Target, a YkgJ family cysteine cluster protein from Spirochaetota: MRKASFPLSMKKEVLMRCFYEKGLAFTCVQGCNYCCSCEPGYVFLSQEDLEKLCAFTSMQEDQFIRTYCRLVNMGAFHMVSLLERENYDCIFLTKQGCSVYNARPRQCRTYPFWRSVMENEESWEAEKASCPGIGKGKVYSKAEIDEILRQQTGQEPIIRL

Starting design, a 73-residue minibinder: QERRRRKREIERKLQPLFRRFRRRLIRIKDFFDTLKRQNPDPGNQAQYDRAERRLLDEAVEQFLERWREIQEQ

Structure prediction before any mutation:
């Protein structure tokens, strides 16, 4: 009979509760271009990402890479990233937003639900400085968030030698 | 005073630079953390660690250069 104190299994469950158990609010704010502008960094493509972008733009893969991508030198190999404009905007950023929004690479599609952002409540709150949509709009349940995090596995980046 | 006003102006210019730099670092770290998790072989781990370091070093170098430019205004 468990009495007077919490069972060990219950204490473990309480200690292992995640900060997003009740869900987190997020929306891609209309008109926002923060993630696509001013040093968006690298958008490394998987083969699936490339195929979806090529289908969306009606382009062959080699043509797409030559037109919209750059090879990023990793020393022993290269990876394929989307191009940046001279002002560091993503090549697909327009006045109306991302021109390939419905075919966004997984990296863009899953933001802000990345493992580093989701490490703890402090990392989530800190990401508000980079994304005005964090804390607003649709409430994503814990189950929805866990599924987005799970989807980040199994897709390998394109590697070129 | 002029020095205090100039210091506030410099800080105002540095805030967006620091936010963008932080986001760039997070993107690099998340990408390679995922890649290394998916590829546990030690040879791949070492290659990915070197690649990650290369990109992080580049990001820091670019940030420091821009930081110096703002400080010298």
């Amino acid at each position: 009979m468990r009495k007077a104190s919490f069972p060990l299994s219950m204490k473990k469950e309480v200690l292992m509760r995640c900060f997003y158990e009740k869900g987190l609010a997020f929306t891609c704010v209309q008109g926002c271009n923060y993630c696509c502008s001013c040093e968006p960094g690298y958008v490394f493509l998987s083969q699936e990402d490339l195929e979806k972008l090529c289908a969306f733009t009606s382009m062959q893969e080699d043509q797409f890479i030559r037109t919209y991508c750059r090879l990023v030198n990793m020393g022993a190999f290269h990876m394929v990233s989307l191009l940046e404009r001279e002002n560091y905007d993503c090549i697909f950023l327009t006045k109306q937003g991302c021109s390939v929004y419905n075919a966004r690479p997984r990296q863009c599609r899953t933001y802000p639900f990345w493992r580093s952002v989701m490490e703890n409540e402090e990392s989530w709150e800190a990401e508000k400085a980079s994304c005005p949509g964090i804390g607003k709009g649709k409430v994503y349940s814990k189950a929805e968030i866990d599924e987005i995090l799970r989807q980040q596995t199994g897709q390998e980046p394109i590697i070129r030698l | 005073q002029e020095r205090r006003r100039r210091k506030r102006e410099i800080e105002r210019k540095l805030q967006p630079l620091f936010r963008r730099f932080r986001r760039r670092l997070i993107r690099i770290k998340d990408f390679f953390d995922t890649l290394k998790r998916q590829n546990p072989d030690p040879g791949n781990q070492a290659q990915y660690d070197r690649a990650e370091r290369r990109l992080l070093d580049e990001a820091v170098e670019q940030f420091l250069e821009r930081w110096r430019e703002i400080q010298e205004q």

The binder's first helix lay across the target's Cys35–Phe44 segment and its Trp114–Ser116 loop, reaching Glu127 at one end and Thr153 and Pro157 at the other. The second helix covered target Tyr42, Met74 and Phe77. Every structure and binding outcome described here was computed, not measured. Each candidate was compared with the template, the best design up to that point.

The first candidate was Arg19Leu + Ile26Leu + Phe31His, all in the first helix. Arg19 had grazed target Tyr34, Ala129 and Ser130, Ile26 had rested on target Trp114, and Phe31 on target Phe44, Met79 and Pro157. Carrying these substitutions, the binder formed a stronger predicted interaction than the template. Leu19 settled on target Ala129, Leu26 touched target Trp114 and Ser116, and His31 kept a ring against target Phe44 while hydrogen-bonding to Gln107. Closer packing or the new bond may have helped, but no substitution could be credited alone. This became the template.

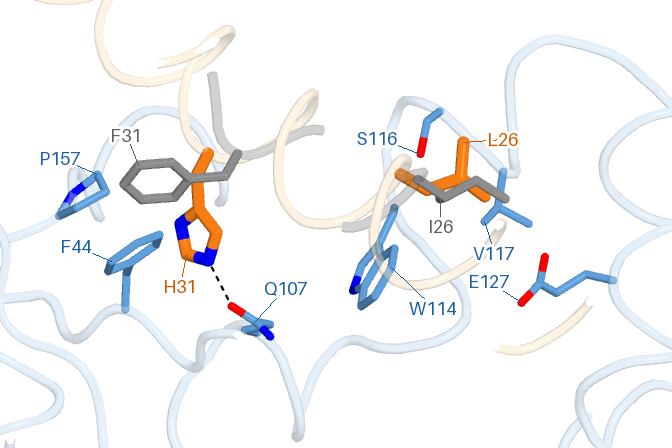
Phe31His and Ile26Leu near target Phe44, Gln107, Trp114 and Ser116, with old side chains gray, new ones orange and target residues blue. The close-ups each come from a single predicted structure, whose polar contacts are dashed; the text follows the consensus of the predictions, so the two can differ.

Next came Leu19Ile + Ala51Gln + Glu58Asp. Leu19 had touched target Ala129; in the second helix, Ala51 had faced target Met74 and Phe77, and Glu58 had hydrogen-bonded to target Tyr42. Relative to the template, predicted binding deteriorated sharply, and no reliable pose emerged. Glutamine may have crowded a tight spot, or aspartate fallen short of the tyrosine; the effects could not be separated.

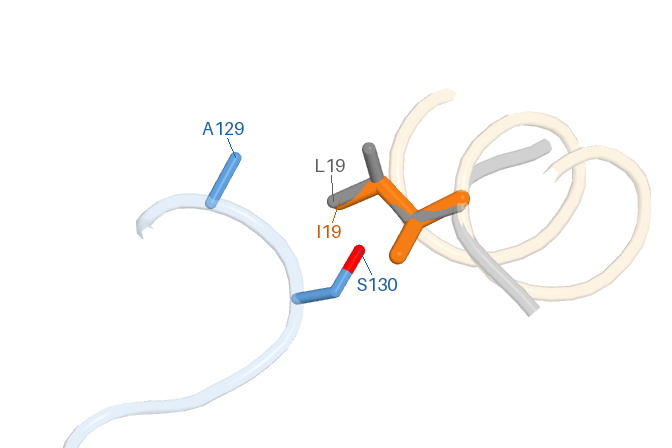
Leu19Ile, overlaid on the template's pose, near target Ala129 and Ser130.

Phe32Tyr added a hydroxyl to a first-helix ring that had leaned on target Met79. For this binder, the modelled association was strongly disfavored relative to the template. Its placement was uncertain, but a hydroxyl is costly to bury without a partner and may have suited this nonpolar patch poorly.

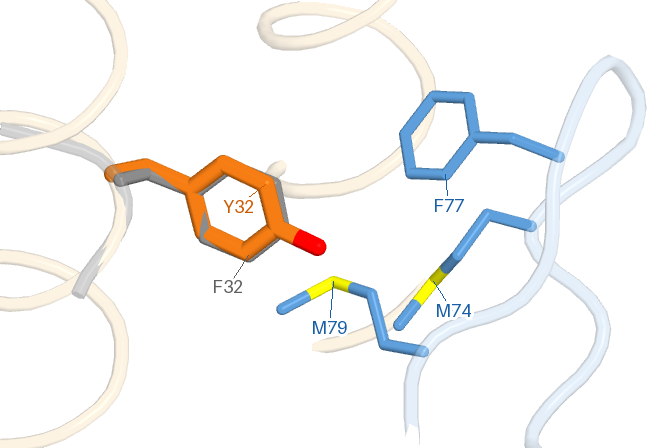
Phe32Tyr, overlaid on the template's pose, near target Met74, Phe77 and Met79.

Leu26Tyr + Asp30Ala + Leu55Tyr involved both helices. Leu26 had touched target Trp114 and Ser116, Asp30 had hydrogen-bonded to that serine, and Leu55 had nestled among target Tyr42, Phe44 and Met74. Carrying this set, the binder had a far weaker predicted interaction than the template and no dependable pose. The bulkier rings or the loss of a polar side chain could have been responsible.

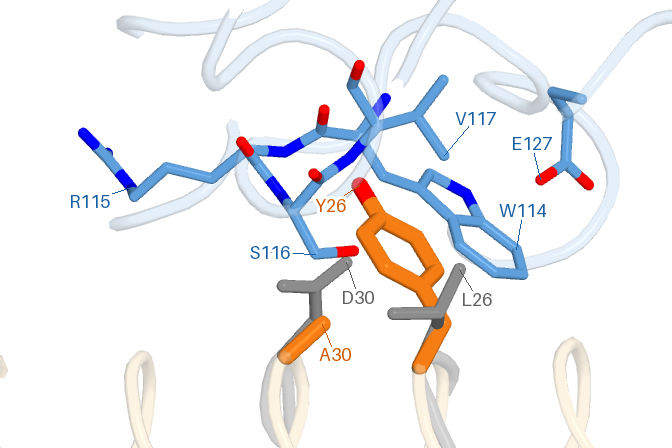
Leu26Tyr and Asp30Ala, overlaid on the template's pose, near target Trp114, Arg115 and Ser116.

Arg37Leu replaced a first-helix arginine that had sat near the like charge of target Arg115. Against the template, computed binding deteriorated. Leu37 only brushed target Arg115, and binder His31, Phe32 and Thr34 lost packing on target Pro157, Met79 and Glu156, respectively. Any relief from repulsion was apparently outweighed by looser packing along the helix.

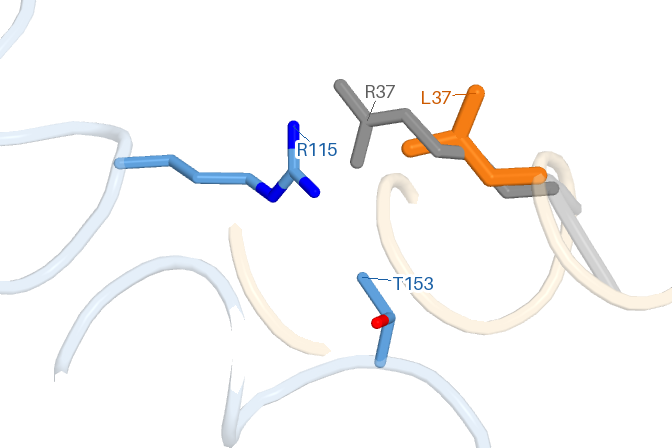
Arg37Leu near target Arg115 and Thr153.

Arg22Phe altered a first-helix residue that had formed a salt bridge with target Glu127. The predicted association was heavily disfavored relative to the template, with no trustworthy pose. A phenyl ring cannot pair with a carboxylate, so loss of the bridge was the likely cause.

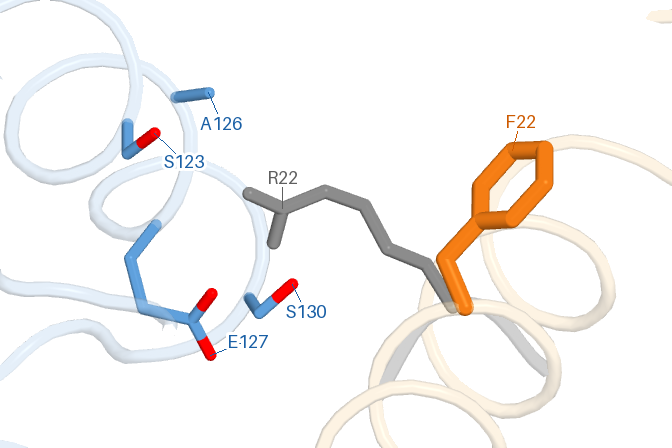
Arg22Phe, overlaid on the template's pose, near target Ser123, Ala126 and Glu127.

Thr34Asn changed a first-helix residue that had rested against target Glu156. Carrying it, the binder formed a weaker modelled interaction than the template. Asn34 merely skimmed target Arg115, Gln152 and Thr153. Binder Asp30 and His31 gained some packing, but His31 lost its bond to target Gln107 and binder Leu35 left target Met79. In these surroundings, the amide seemed to find no partner to repay the rearrangement.

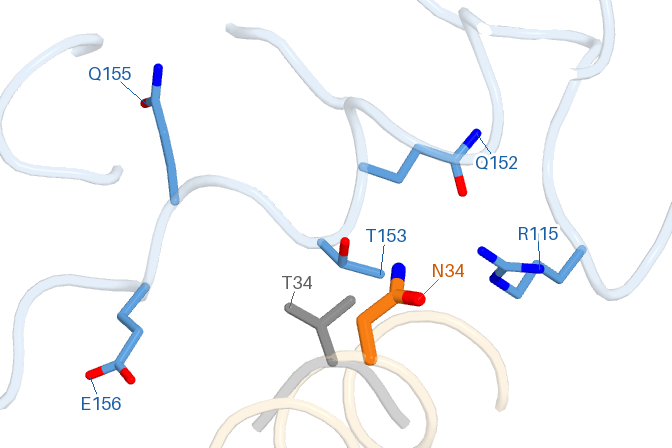
Thr34Asn near target Arg115, Gln152, Thr153 and Glu156.

Glu58Asn shortened and neutralized the second-helix side chain that had hydrogen-bonded to target Tyr42. Relative to the template, predicted binding fell steeply, leaving the pose unresolved. Asparagine may have lacked the reach or the charge to engage the tyrosine hydroxyl.

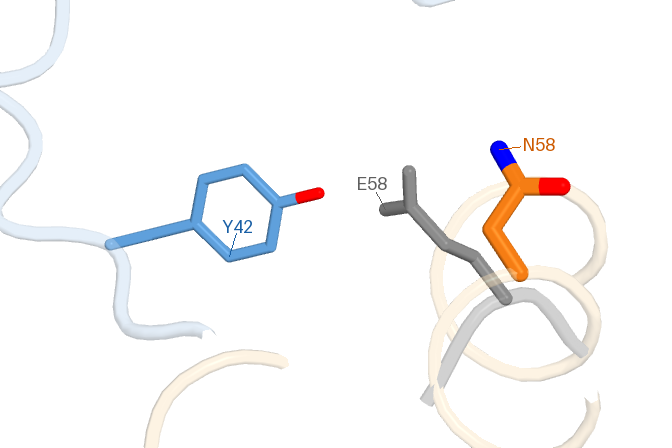
Glu58Asn beside target Tyr42.

Glu58Phe put an aromatic ring in place of the same partner of target Tyr42. For this binder, the computed association was strongly disfavored relative to the template, and no pose was convincing. Since neither an amide nor a ring had served, this template appeared to prefer a long, charged hydrogen-bond acceptor here.

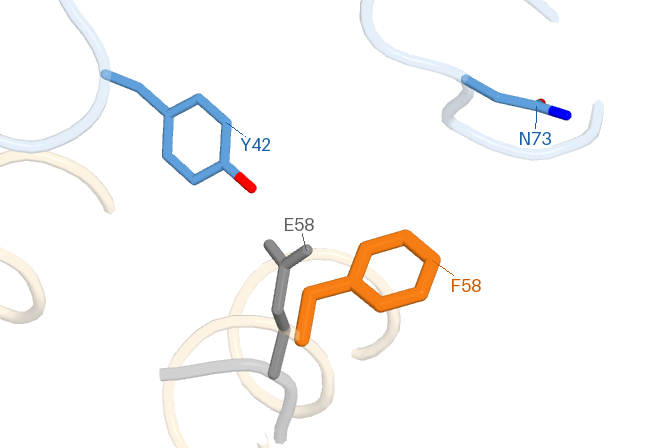
Glu58Phe near target Tyr42 and Asn73.

Arg22Glu reversed the charge of the residue paired with target Glu127. Carrying it, the binder had a much weaker predicted interaction than the template and could not be placed reliably. Glutamate would have faced another acid; together with the phenylalanine result, this suggested a need for positive charge.

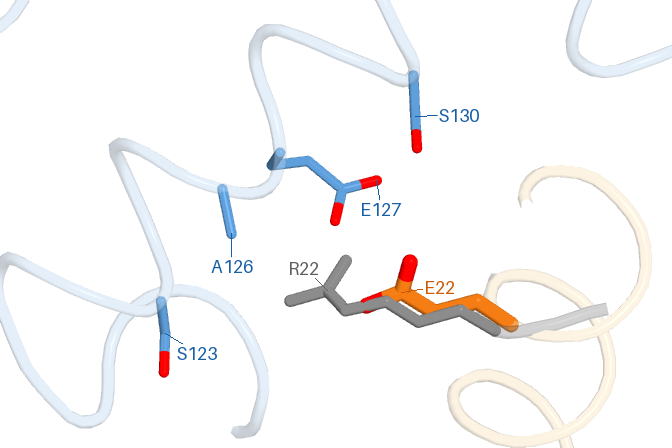
Arg22Glu, overlaid on the template's pose, near target Ala126, Glu127 and Ser130.

Phe32Val shrank the side chain that had lain against target Met79. Compared with the template, modelled binding deteriorated. Val32 held no lasting contact with the target. Binder Ile28 and Arg54 gained packing, while Arg27, His31 and Thr34 lost some. With valine probably too short and tyrosine too polar or too long, phenylalanine looked the best fit of the three.

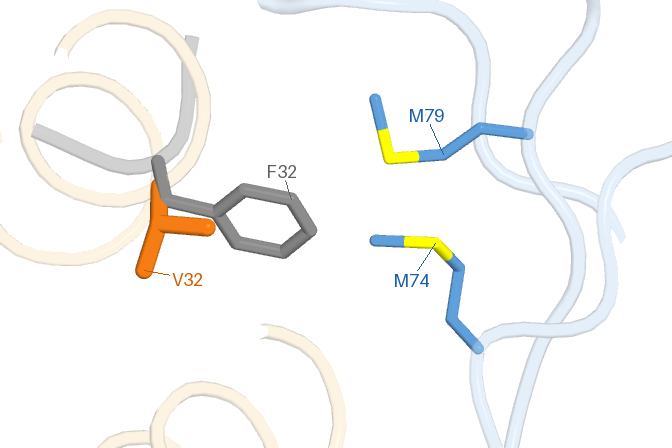
Phe32Val near target Met74 and Met79.

Arg24Gln replaced a first-helix arginine that had hydrogen-bonded to the backbone of target Pro40 and lain over Pro40 and Gly41. The predicted association was disfavored relative to the template. Gln24 packed against target Tyr42 instead, and binder His31 came away from target Pro157. The shorter, neutral side chain probably held the loop less well, and new contacts from binder Gln47 and Arg66 did not compensate.

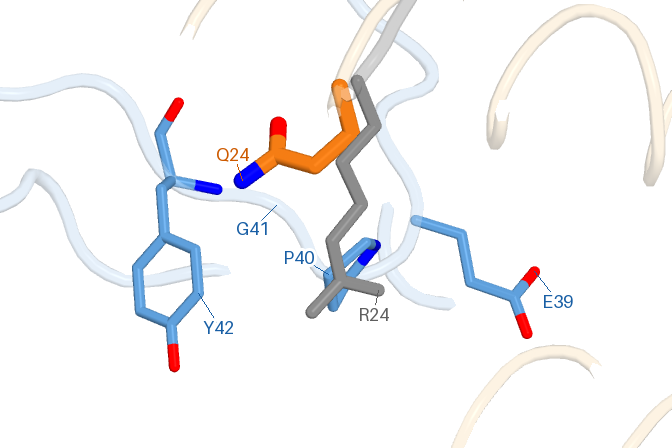
Arg24Gln beside target Glu39, Pro40, Gly41 and Tyr42.

Leu26Pro + Asp30Gln + His31Phe fell in the middle of the first helix. Leu26 had touched target Trp114 and Ser116, Asp30 had bonded to that serine, and His31 had contacted target Phe44, Gln107 and Pro157. Carrying all three, the binder formed a far weaker computed interaction than the template, without a credible pose. Proline, which lacks the backbone hydrogen a helix needs, was the leading suspect, though it was not tested alone.

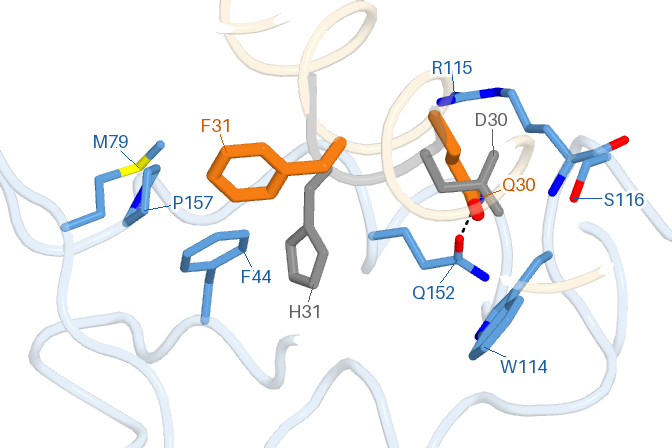
His31Phe and Asp30Gln near target Phe44, Trp114, Ser116 and Pro157.

Arg37Tyr + Leu55Glu + Glu58Asp followed. Arg37 had neighbored target Arg115, Leu55 had packed among target Tyr42, Phe44 and Met74, and Glu58 had bonded to that tyrosine. Relative to the template, predicted binding deteriorated severely, and the pose was uncertain. Placing an acid in the hydrophobic site at position 55 was plausibly costly, but the other substitutions may have contributed.

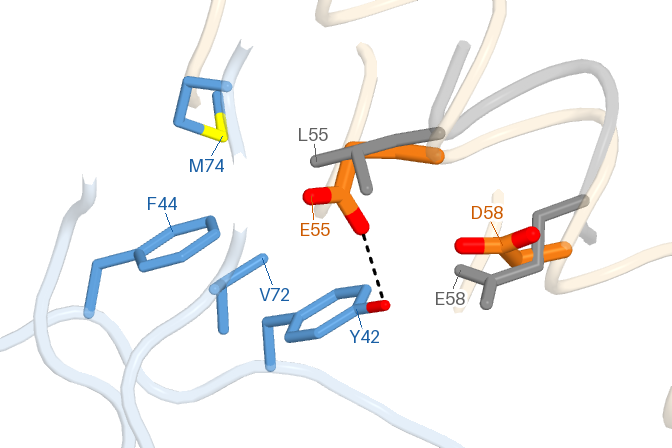
Leu55Glu and Glu58Asp near target Tyr42, Phe44, Val72 and Met74.

Arg24Pro + Arg27Lys + Gln38Pro changed three first-helix residues that had hydrogen-bonded to the target backbone, at Pro40, Cys35 and Thr153, respectively. Arg27 had also packed against target Gln107 and Trp114. The modelled association was strongly disfavored relative to the template, with no dependable placement. The prolines could have distorted the helix as well as removing side-chain bonds, and lysine's share was unclear.

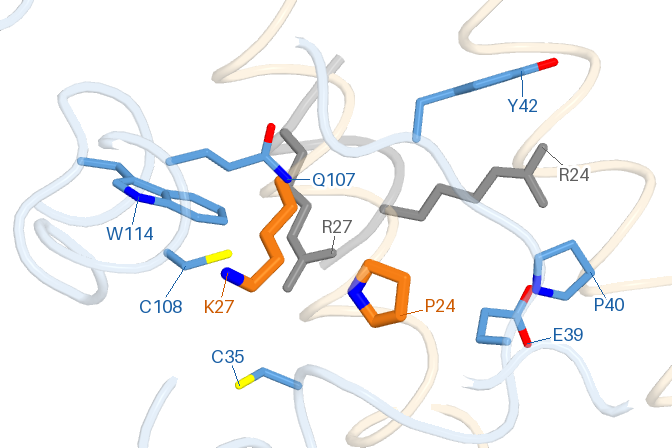
Arg27Lys and Arg24Pro, overlaid on the template's pose, near target Cys35, Pro40, Gln107 and Trp114.

Asp30Asn neutralized the first-helix residue that had hydrogen-bonded to the backbone and side chain of target Ser116. Carrying it, the binder formed a stronger predicted interaction than the template. Asn30 packed on target Trp114 and bonded to target Gln152 and the Arg115 backbone, while the backbone of binder Leu26 engaged target Ser116. Binder Arg23 and Arg27 gained packing on target Pro40, although His31 lost its bond to target Gln107. An amide can both donate and accept hydrogen bonds, which probably allowed the new arrangement. This became the template.

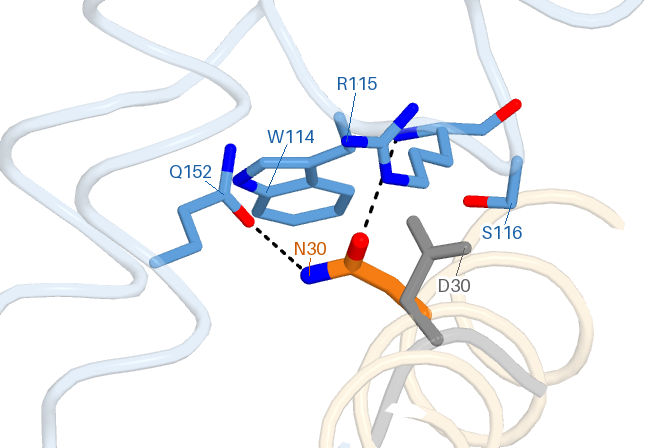
Asp30Asn among target Trp114, Arg115, Ser116 and Gln152.

Arg27Lys was then made alone. Arg27 had bonded to the backbone of target Cys35, Pro40 and Tyr42 and packed on Pro40, Gly41 and Trp114. Relative to the new template, computed binding deteriorated. Lys27 lay against target Gln107 and Trp114 but made none of those bonds. Because the charge was preserved, the loss probably reflected arginine's broad guanidinium group, which can reach several backbone carbonyls at once.

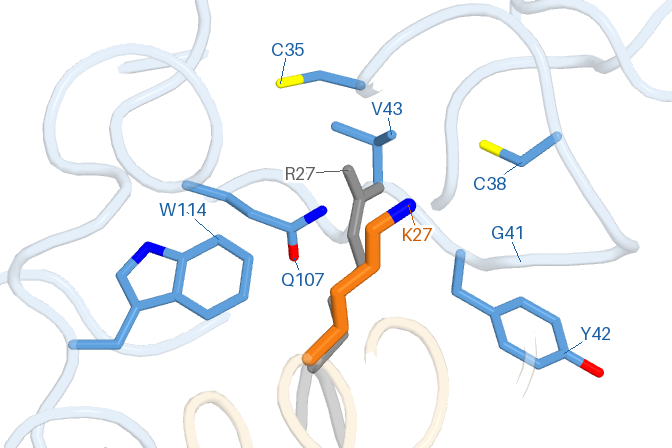
Arg27Lys near target Cys35, Gly41, Tyr42, Gln107 and Trp114.

Thr34Asn was tried on this template, where Thr34 had rested on target Thr153. The predicted association was favored over the template. Asn34 packed against target Gln152 and hydrogen-bonded to it. The same substitution had hurt when the binder carried Asp30, so Asn30, one helical turn away, presumably arranged the site to give the amide a partner. This became the template.

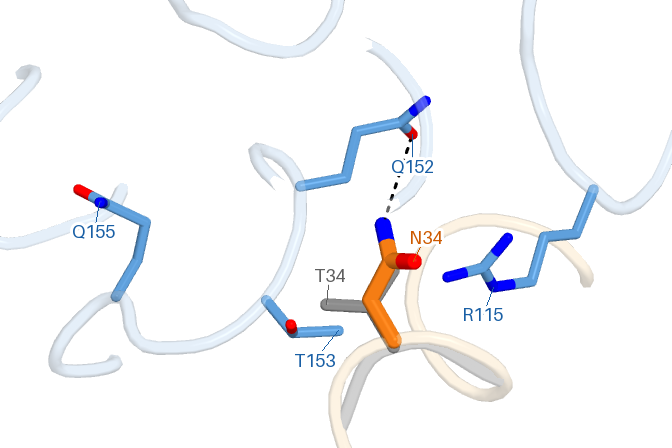
Thr34Asn near target Arg115, Gln152, Thr153 and Gln155.

Arg24Pro was made alone, at a residue that by then only grazed target Tyr42. Carrying it, the binder had a far weaker predicted interaction than the template and no reliable pose. So slight a contact could hardly explain the drop, which more likely came from proline disrupting the helix between binder Arg23 and Arg27.

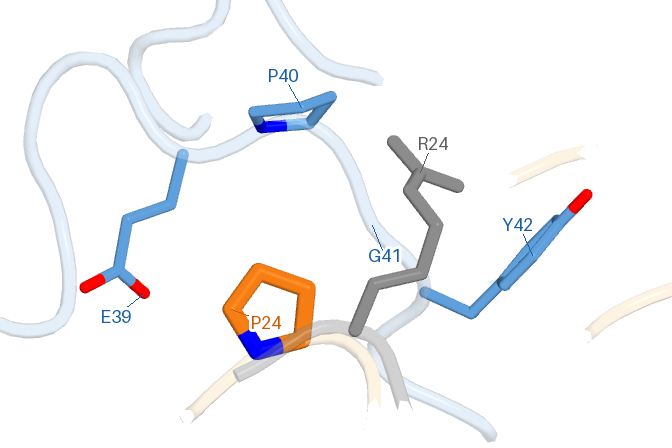
Arg24Pro beside target Glu39, Pro40, Gly41 and Tyr42.

The best design overall carried Arg19Leu + Ile26Leu + Asp30Asn + Phe31His + Thr34Asn. Its predicted binding was far better than that of the starting design, and its interface was modelled with confidence.

Final sequence: QERRRRKREIERKLQPLFLRFRRRLLRIKNHFDNLKRQNPDPGNQAQYDRAERRLLDEAVEQFLERWREIQEQ

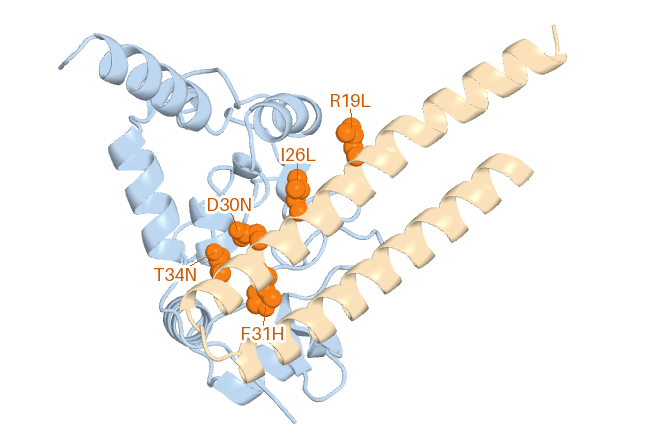
The final complex, with the target pale blue, the binder pale orange and side chains that differ from the start as orange spheres.

The predictions favored an unbroken first helix with arginines facing the target: Arg22 to pair with target Glu127, and Arg27 to bond to backbone around target Pro40. Arginine also did better than its replacements at binder positions 24 and 37, and Arg23, never varied, bonded to the target backbone between Tyr34 and Glu39. Near target Trp114 and Gln152, neutral amides were preferred at binder positions 30 and 34, with Asn34 helping only once Asn30 was present. Leu19, Leu26 and His31 were favored as a group.

The target's hydrophobic patch around Phe44, Met74 and Met79 appeared to want phenylalanine at binder position 32. Ala51 and Leu55 also packed there, though they were changed only in combinations. Glutamate was preferred at binder position 58, even though its bond to target Tyr42 was not evident in the final model. The predictions argued against proline within the first helix, losing the positive charge at 22, lysine at 27, and either tyrosine or valine at 32.